Reading a minibinder's interface, swap by swap

The target is the membrane lipoprotein lipid attachment site-containing protein from Solibacillus.

Target sequence: MKKLICLFFCVVLLSGCNDDIRSYEYVGEGDNWKVVYKYKVNYLQNGDNRSENEMRINYIGEIEKLQDGEVIEVTYKIGQKSGSQTLKVEDVSESLNIGSAGGLNASTLEGSEVGIITVSWGENYEEFEIKSSKE

Starting binder: KLNLLEYFERPPDDPELAGAILNNAKKILKKDPGESAEYLEKLINKMSKKDLEIMLKEIDYKKKTDPEYKDFYDYAEKEAKKALSQQ

Structure prediction before any mutation:
């Protein structure tokens, strides 16, 4: 796991030698779920920006309360970004990529934002914050 | 139930939606190409004209930055153009 994060940063550096690249990692957890939201933005010389992000979620609750095949709905709001994703958990013990995106001139993050995550599964619900330590 | 169009409903005009759909479909492709195609078709057919135009631009970008998956992006481009022509 640590080596995958390191590899990701190396790829970013190679592709952006002359760019203004900023990266933030927002982390938070409730009683049953932990979310890591990685965000990268490249401010281009022409005034555009290109951003990428990836959200991963891990189950950290009691194993018997979550079975393979469970359907979960995750919502998020961070800065001007919001949305939801419904997905099926295929391996409770591993992190799930619940979405990744890229876009030209999408709303940007500065690292100071407090994000709100909700997770619904079966009749269960929890809500928690995600925050960045600003690199 | 996969309903990524909910990203549209909360922040209209979010240019990240097309990228999110493409990335999800590519992830599914690695496991099941038929499911990937079905996913793309369902979501593309619900997209607005504006969002389809954004998706075509994002596909052009992805072909340059992710050329290993050119056939996948060609398929998504075909589906997006078909949906746009039916608007």
């Amino acid at each position: 796991m640590k080596k995958l994060i390191c590899l990701f940063f190396c790829v970013v550096l190679l592709s952006g030698c002359n760019d203004d690249i900023r990266s933030y990692e927002y982390v938070g957890e409730g009683d049953n779920w932990k979310v890591v939201y990685k965000y990268k933005v490249n401010y281009l010389q022409n005034g555009d920006n290109r951003s990428e992000n990836e959200m991963r979620i891990n189950y950290i609750g009691e194993i018997e309360k979550l079975q393979d095949g469970e359907v979960i709905e995750v919502t998020y709001k961070i800065g001007q970004k919001s949305g939801s994703q419904t997905l099926k958990v295929e391996d409770v013990s591993e992190s799930l990529n619940i979405g990744s995106a890229g876009g030209l001139n999408a709303s940007t993050l500065e690292g100071s934002e407090v994000g709100i995550i909700t997770v619904s599964w079966g009749e269960n619900y929890e809500e928690f914050e995600i925050k960045s330590s600003k690199e | 139930k996969l309903n990524l169009l909910e990203y549209f409903e909360r922040p209209p005009d979010d240019p990240e939606l097309a990228g999110a759909i493409l990335n999800n479909a590519k992830k599914i492709l690695k496991k099941d190409p038929g499911e990937s195609a079905e996913y793309l078709e369902k979501l593309i057919n619900k997209m607005s004209k504006k969002d389809l135009e954004i998706m075509l631009k994002e596909i052009d970008y992805k072909k340059k930055t992710d050329p290993e998956y050119k056939d996948f992006y060609d398929y998504a481009e075909k589906e997006a153009k078909k949906a746009l022509s039916q608007q």

All structures and outcomes here are computational predictions, not assay measurements.

Mutant 1. With R10G and A80V in the starting binder, predicted binding weakens. Binder loop residue R10 only brushes target Y76 and S82, and glycine keeps just the S82 contact. Binder position 80, in helix 4, has no stable partner either way, so the contacts explain little. The start remains the running best.

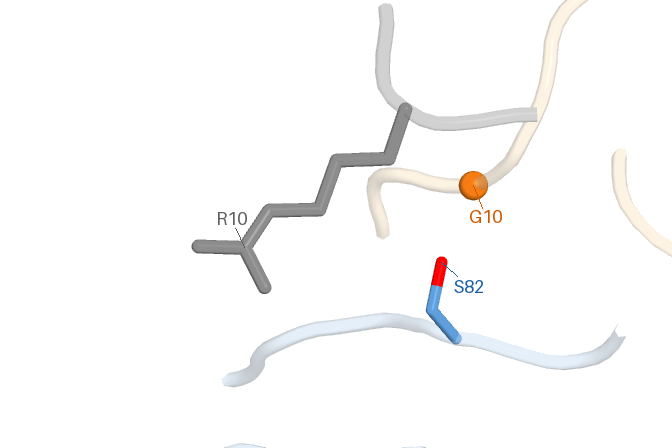
R10G near target S82, with the old binder overlaid on the new pose (old side chain gray, new orange, target residues blue). Here and below, any dashes link polar atoms that lie close in one sampled model; the text follows the consensus of the predictions, so the two can differ.

Mutant 2. Predicted affinity after N23Y, N24T and Y61E is sharply reduced, and the mutant cannot be placed reliably. In the running best, N23 on helix 1 hydrogen-bonds to target S100, binder N24 grazes target Q85, and binder Y61 rests against target R50. Losing the hydrogen bonds or the aromatic packing could be responsible.

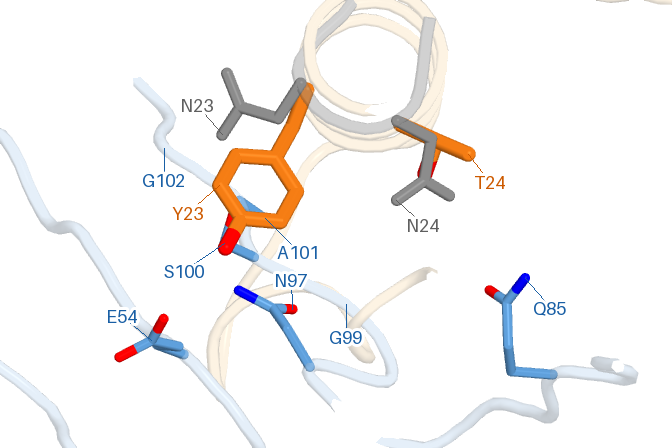
N23Y and N24T overlaid on the earlier pose, near target Q85 and S100.

Mutant 3. Together, N3L, E6L and F8L seem to enhance predicted affinity. These positions in binder strand 1 previously lacked stable contacts. Now binder L6 packs against target T86 and pairs with its backbone, while the other two leucines touch lightly. Better strand pairing is a plausible cause, and all three swaps enter the running best.

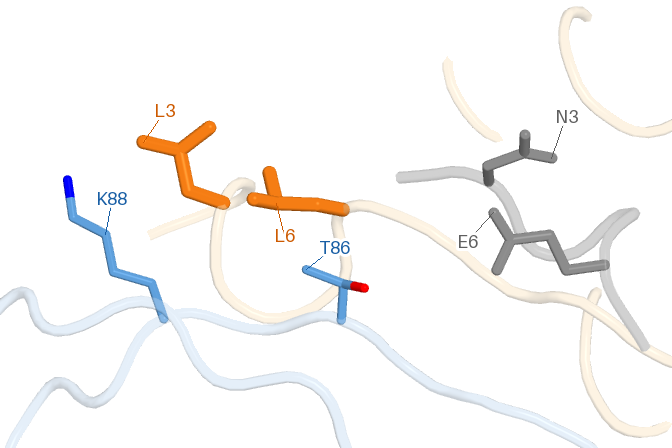
E6L and N3L near target T86 and K88, with the old binder overlaid on the new pose.

Mutant 4. Versus the running best, the mutant with G19Y, A20Q and N23L is predicted to bind far worse, with no dependable placement. Binder G19 and A20 lie close to target S100 and A101, where larger residues may not fit. Leucine also lacks the amide that binder N23 offers target S100.

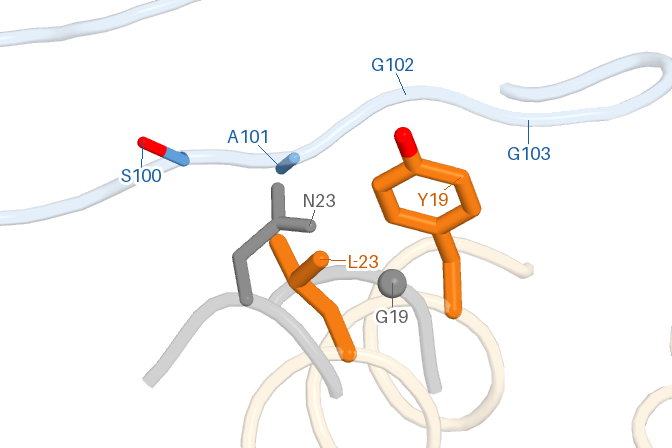
G19Y and N23L beside target S100 through G103.

Mutant 5. Here Y7F, E16D and G19F greatly lower predicted binding and leave the pose uncertain. Binder Y7 bonds to target T86 through its backbone, as phenylalanine also could. Likelier causes are added bulk at binder position 19 or the shortening of binder E16, which hydrogen-bonds to target N53 and forms a salt bridge with target K81.

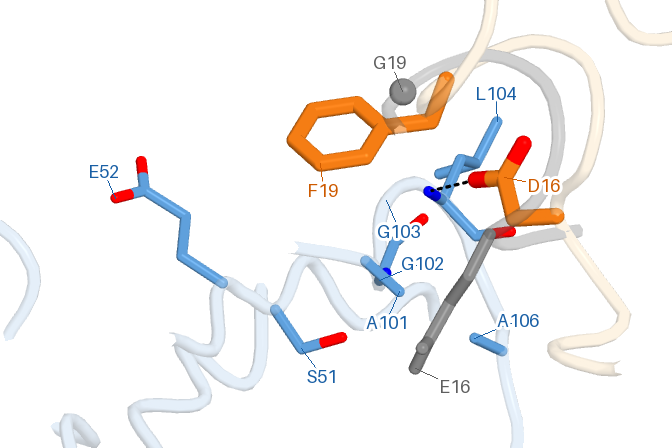
E16D and G19F near target A101, G102 and A106.

Mutant 6. With E9N, A20V and K27S, modelled binding weakens. Binder position 9 trades backbone pairing with target S84 for a bond to target S82. The valine packs against target A101, but the serine loses the lysine's bond to the target N97 backbone, and binder N23 loses one bond to target S100. The added packing apparently cannot compensate.

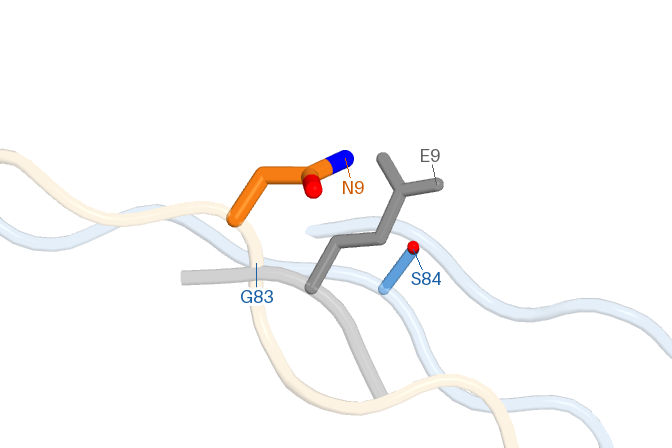
E9N near target G83 and S84, with the old binder overlaid on the new pose.

Mutant 7. Computed affinity after L3D, L6F and P15A is reduced. Binder position 3 stays marginal, while binder F6 leans on target Q85 and gives up the pairing with target T86. In the binder's loop, alanine keeps proline's contact with target A106 but loses target N105. Either loss could matter.

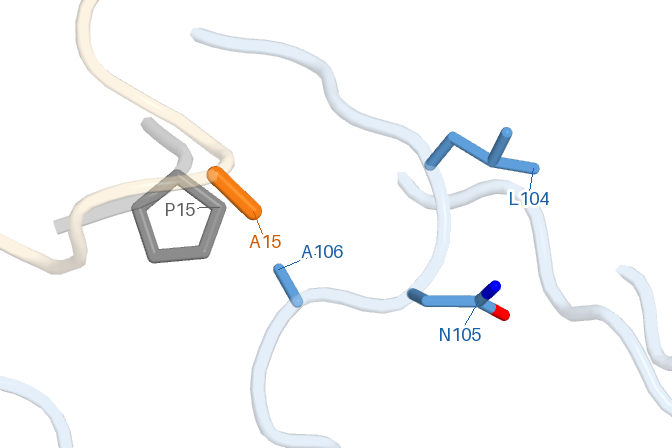
P15A beside target L104, N105 and A106.

Mutant 8. The pair L6I and D14A seems to diminish predicted affinity. Isoleucine loses both the packing and the backbone bond with target T86, whereas the loop swap removes only a glancing contact with target S82. This suggests that shape matters at binder position 6, beyond being hydrophobic.

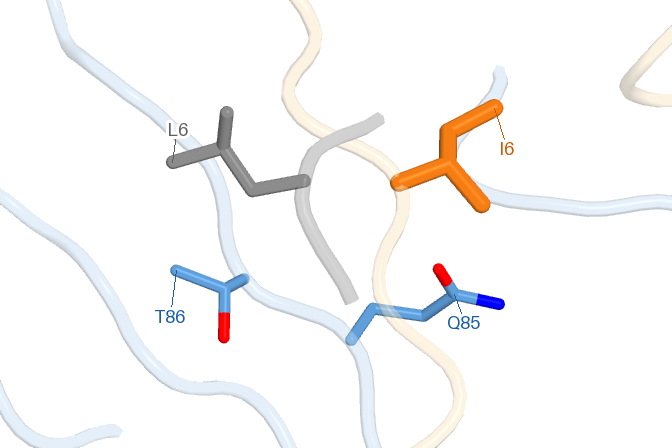
L6I beside target Q85 and T86.

Mutant 9. Versus the running best, the mutant with L6V, Y7F and E58N is expected to bind far worse, and no trustworthy pose emerges. Two swaps alter the binder residues paired with target T86. The third, in helix 3, removes the charge that bridges to target R50. Their effects cannot be separated.

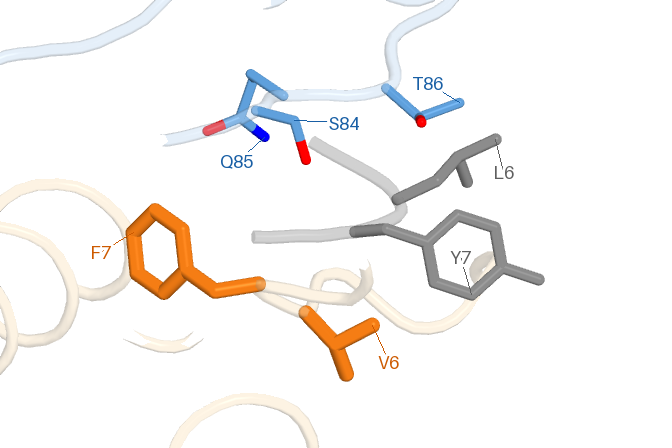
Y7F and L6V overlaid on the earlier pose, near target S84, Q85 and T86.

Mutant 10. Here L6R and P15N lower predicted binding. Asparagine keeps proline's packing and adds hydrogen bonds to the backbone of target L104 and N105, but arginine has no lasting contact. As in mutants 7 and 8, binder position 6 releases target T86 and binder R10 loses a bond to target Y76, probably outweighing the gains.

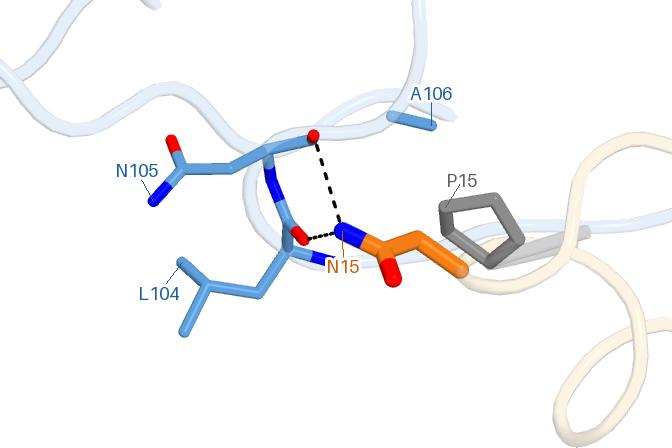
P15N beside target L104, N105 and A106.

Mutant 11. With L4A and G19Y, predicted binding weakens greatly. Binder position 4 moves its packing from target K88 to target L87. The tyrosine lies against target A101 through G103, yet binder N23 loses both bonds to target S100. The ring may be wedging helix 1 away from a surface that glycine lets it approach.

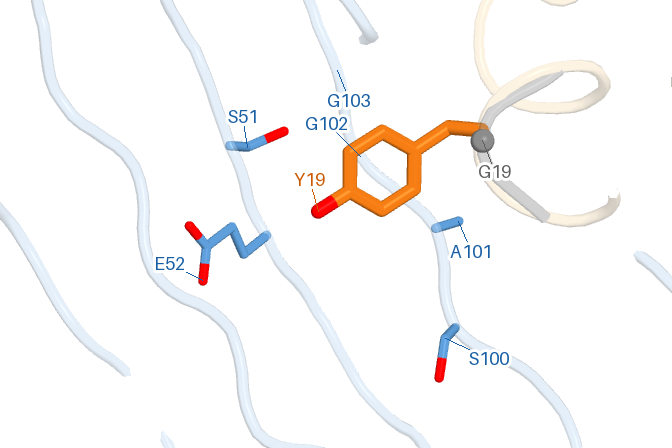
G19Y near target S100 through G103.

Mutant 12. Predicted affinity after R10P and K31R is improved. Proline gives up the hydrogen bond to target Y76, while binder R31 on helix 1 gains a salt bridge with target E90. The pose shifts, bringing binder L6 against target I57, Q85 and N97. The bridge or a stiffer loop may help, and both swaps carry forward.

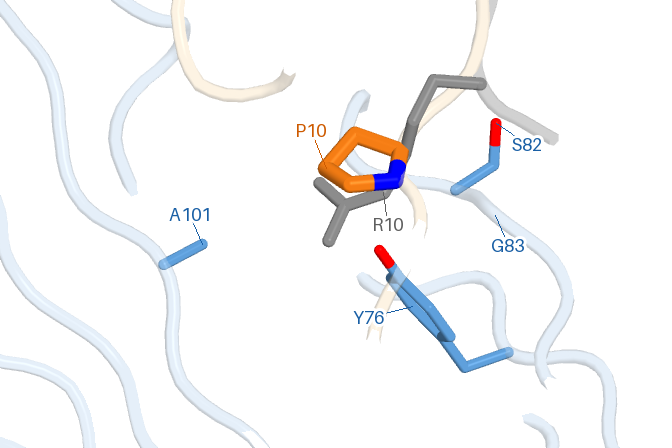
R10P near target Y76, S82 and G83.

Mutant 13. The pair P15L and K27I seems to diminish modelled affinity severely, leaving no reliable pose. In the running best, P15 sits against target N105 and A106, and binder K27 touches target L96 and bonds to the target I98 backbone. Isoleucine's side chain cannot make that bond, and losing proline may loosen the loop.

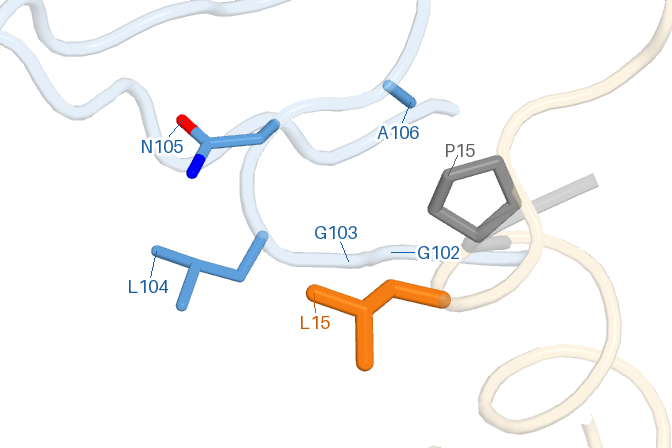
P15L overlaid on the earlier pose, near target G102 through A106.

Mutant 14. Versus the running best, the mutant with L3K and N23R is predicted to bind far worse. Binder position 3 loses its packing against target V92, S93 and E94, and its backbone partner changes from target E90 to target K88, suggesting that the strand slips as the pose shifts. Arginine keeps only the backbone bond to target S100, despite added packing.

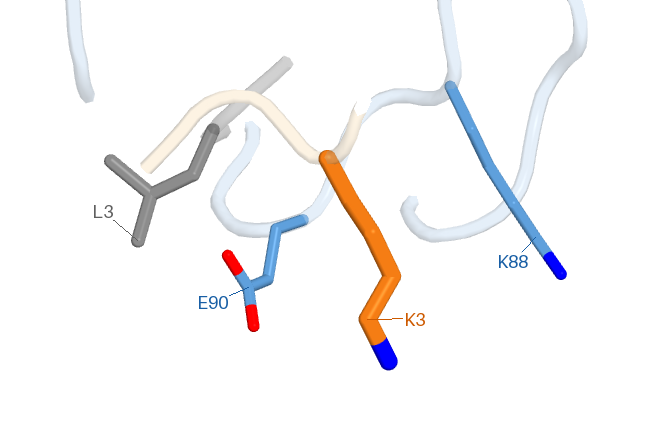
L3K near target K88 and E90, with the old binder overlaid on the new pose.

Mutant 15. Here L8F and I21V raise predicted binding. The restored phenylalanine keeps leucine's contacts with target Y76 and G99 through A101, and also reaches target M55 and Q85. Binder position 21 stays off the interface, so a better fit by the ring is the likelier cause, though unproven. Both swaps join the running best.

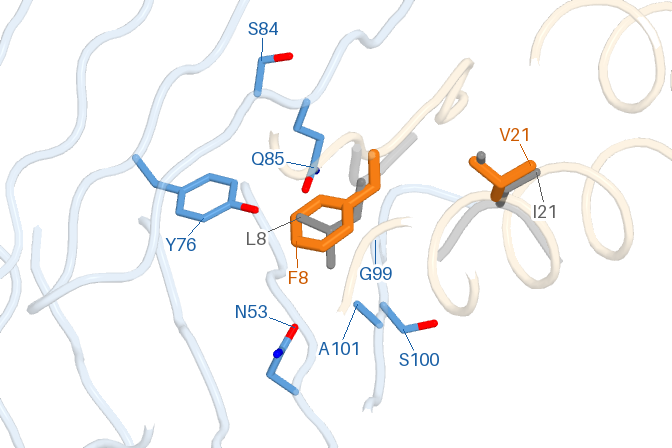
L8F and I21V, with target Y76, Q85 and G99 through A101.

Mutant 16. With L4S and A25G, computed binding weakens greatly. Serine gains a hydrogen bond to target E90 but loses pairing with target K88 and packing against target L96, and binder L5 loses its backbone bond to that same leucine. Binder position 25 has no stable target contact, but glycine there may destabilize helix 1.

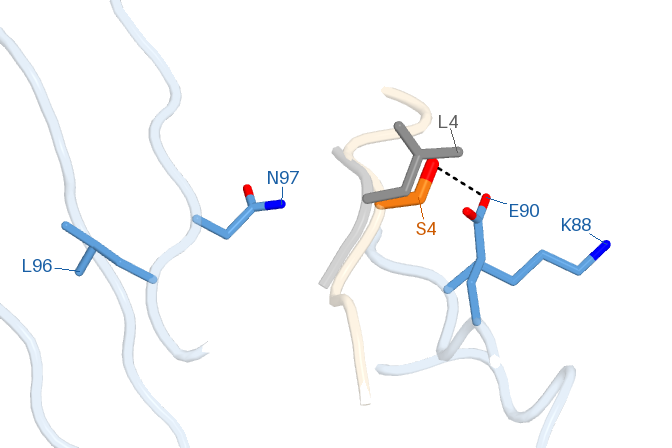
L4S near target K88, E90, L96 and N97.

Mutant 17. Expected affinity after L4I and F8L is reduced. Isoleucine packs against target L87 and N97 but no longer pairs with target K88. Binder L8 loses the ring's contacts with target M55 and Q85, which fits mutant 15, although either swap could be responsible.

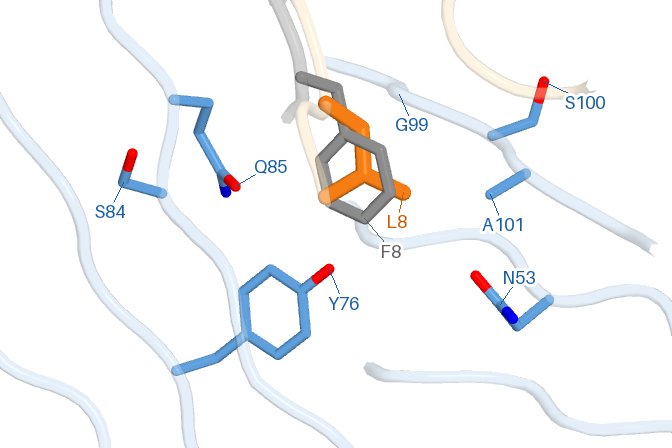
F8L near target Y76, Q85 and G99 through A101.

Mutant 18. The pair L4S and L17Y seems to leave predicted affinity about intact, and the running best stays. This time serine keeps the backbone bond to target K88, while the tyrosine in helix 1 finds no stable partner. That points to A25G as the problem in mutant 16, unless L17Y compensates here.

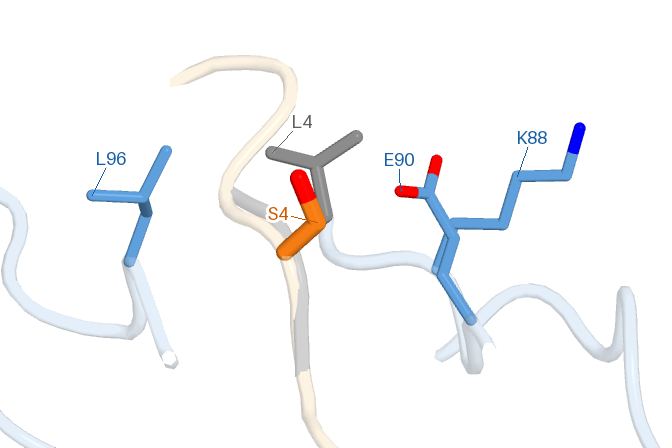
L4S near target K88, E90 and L96.

Mutant 19. Versus the running best, the mutant with L6F, F8S and E16D is predicted to bind far worse. The pose shifts, binder F6 keeps only the backbone bond to target T86, and serine forfeits the ring's broad packing. Aspartate retains the bridge to target K81 and gains bonds to target S107, but loses target N53. The lost packing probably dominates.

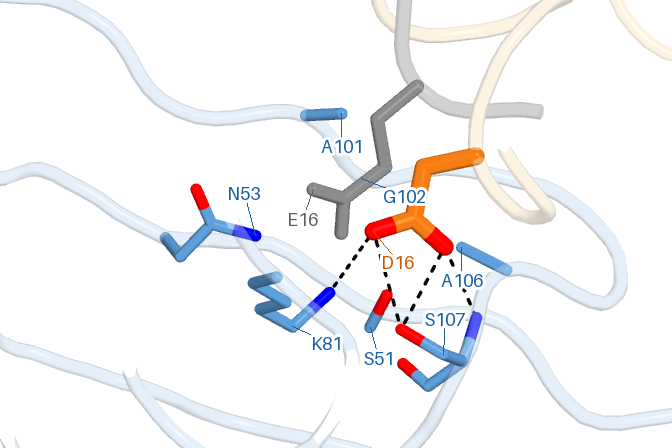
E16D near target N53, K81, A106 and S107.

The best design overall is mutant 15, predicted to bind far better than the start. It carries N3L, E6L, R10P, I21V and K31R, with binder position 8 back to phenylalanine.

Final binder: KLLLLLYFEPPPDDPELAGAVLNNAKKILKRDPGESAEYLEKLINKMSKKDLEIMLKEIDYKKKTDPEYKDFYDYAEKEAKKALSQQ

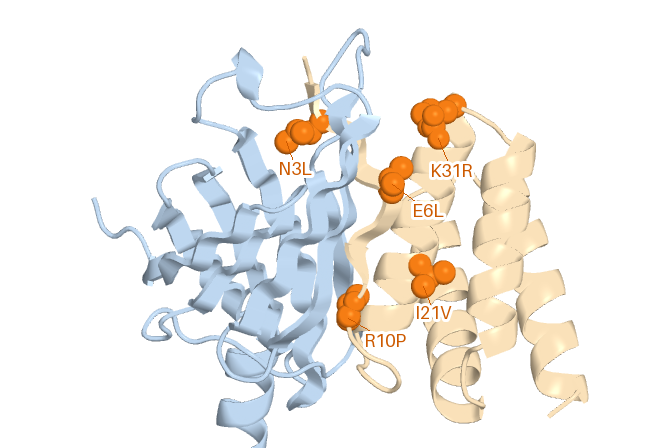
The final complex, target pale blue and binder pale orange, with side chains that differ from the start as orange spheres.

The predictions favor a binder whose first strand pairs, backbone to backbone, with target S84, T86, K88, E90 and L96. Along that strand they prefer leucine at position 3, against target W33 and V89, and at position 6, against target T86 and K88. In the final pose, phenylalanine at binder position 8 suits the patch around target M55 and Y76. Binder position 4 can accept serine when its pairing survives.

Beyond the strand, the favored binder keeps P15 against target A106, the long acidic E16 for target N53 and K81, the N23 amide for target S100, and K27 for the target I98 backbone. Binder E58 and Y61 meet target R50 with a charge and a ring. The predictions discourage bulk at binder G19, a new glycine within helix 1, and trading established hydrogen bonds for extra packing. Since every mutant combines swaps, each of these preferences is an inference.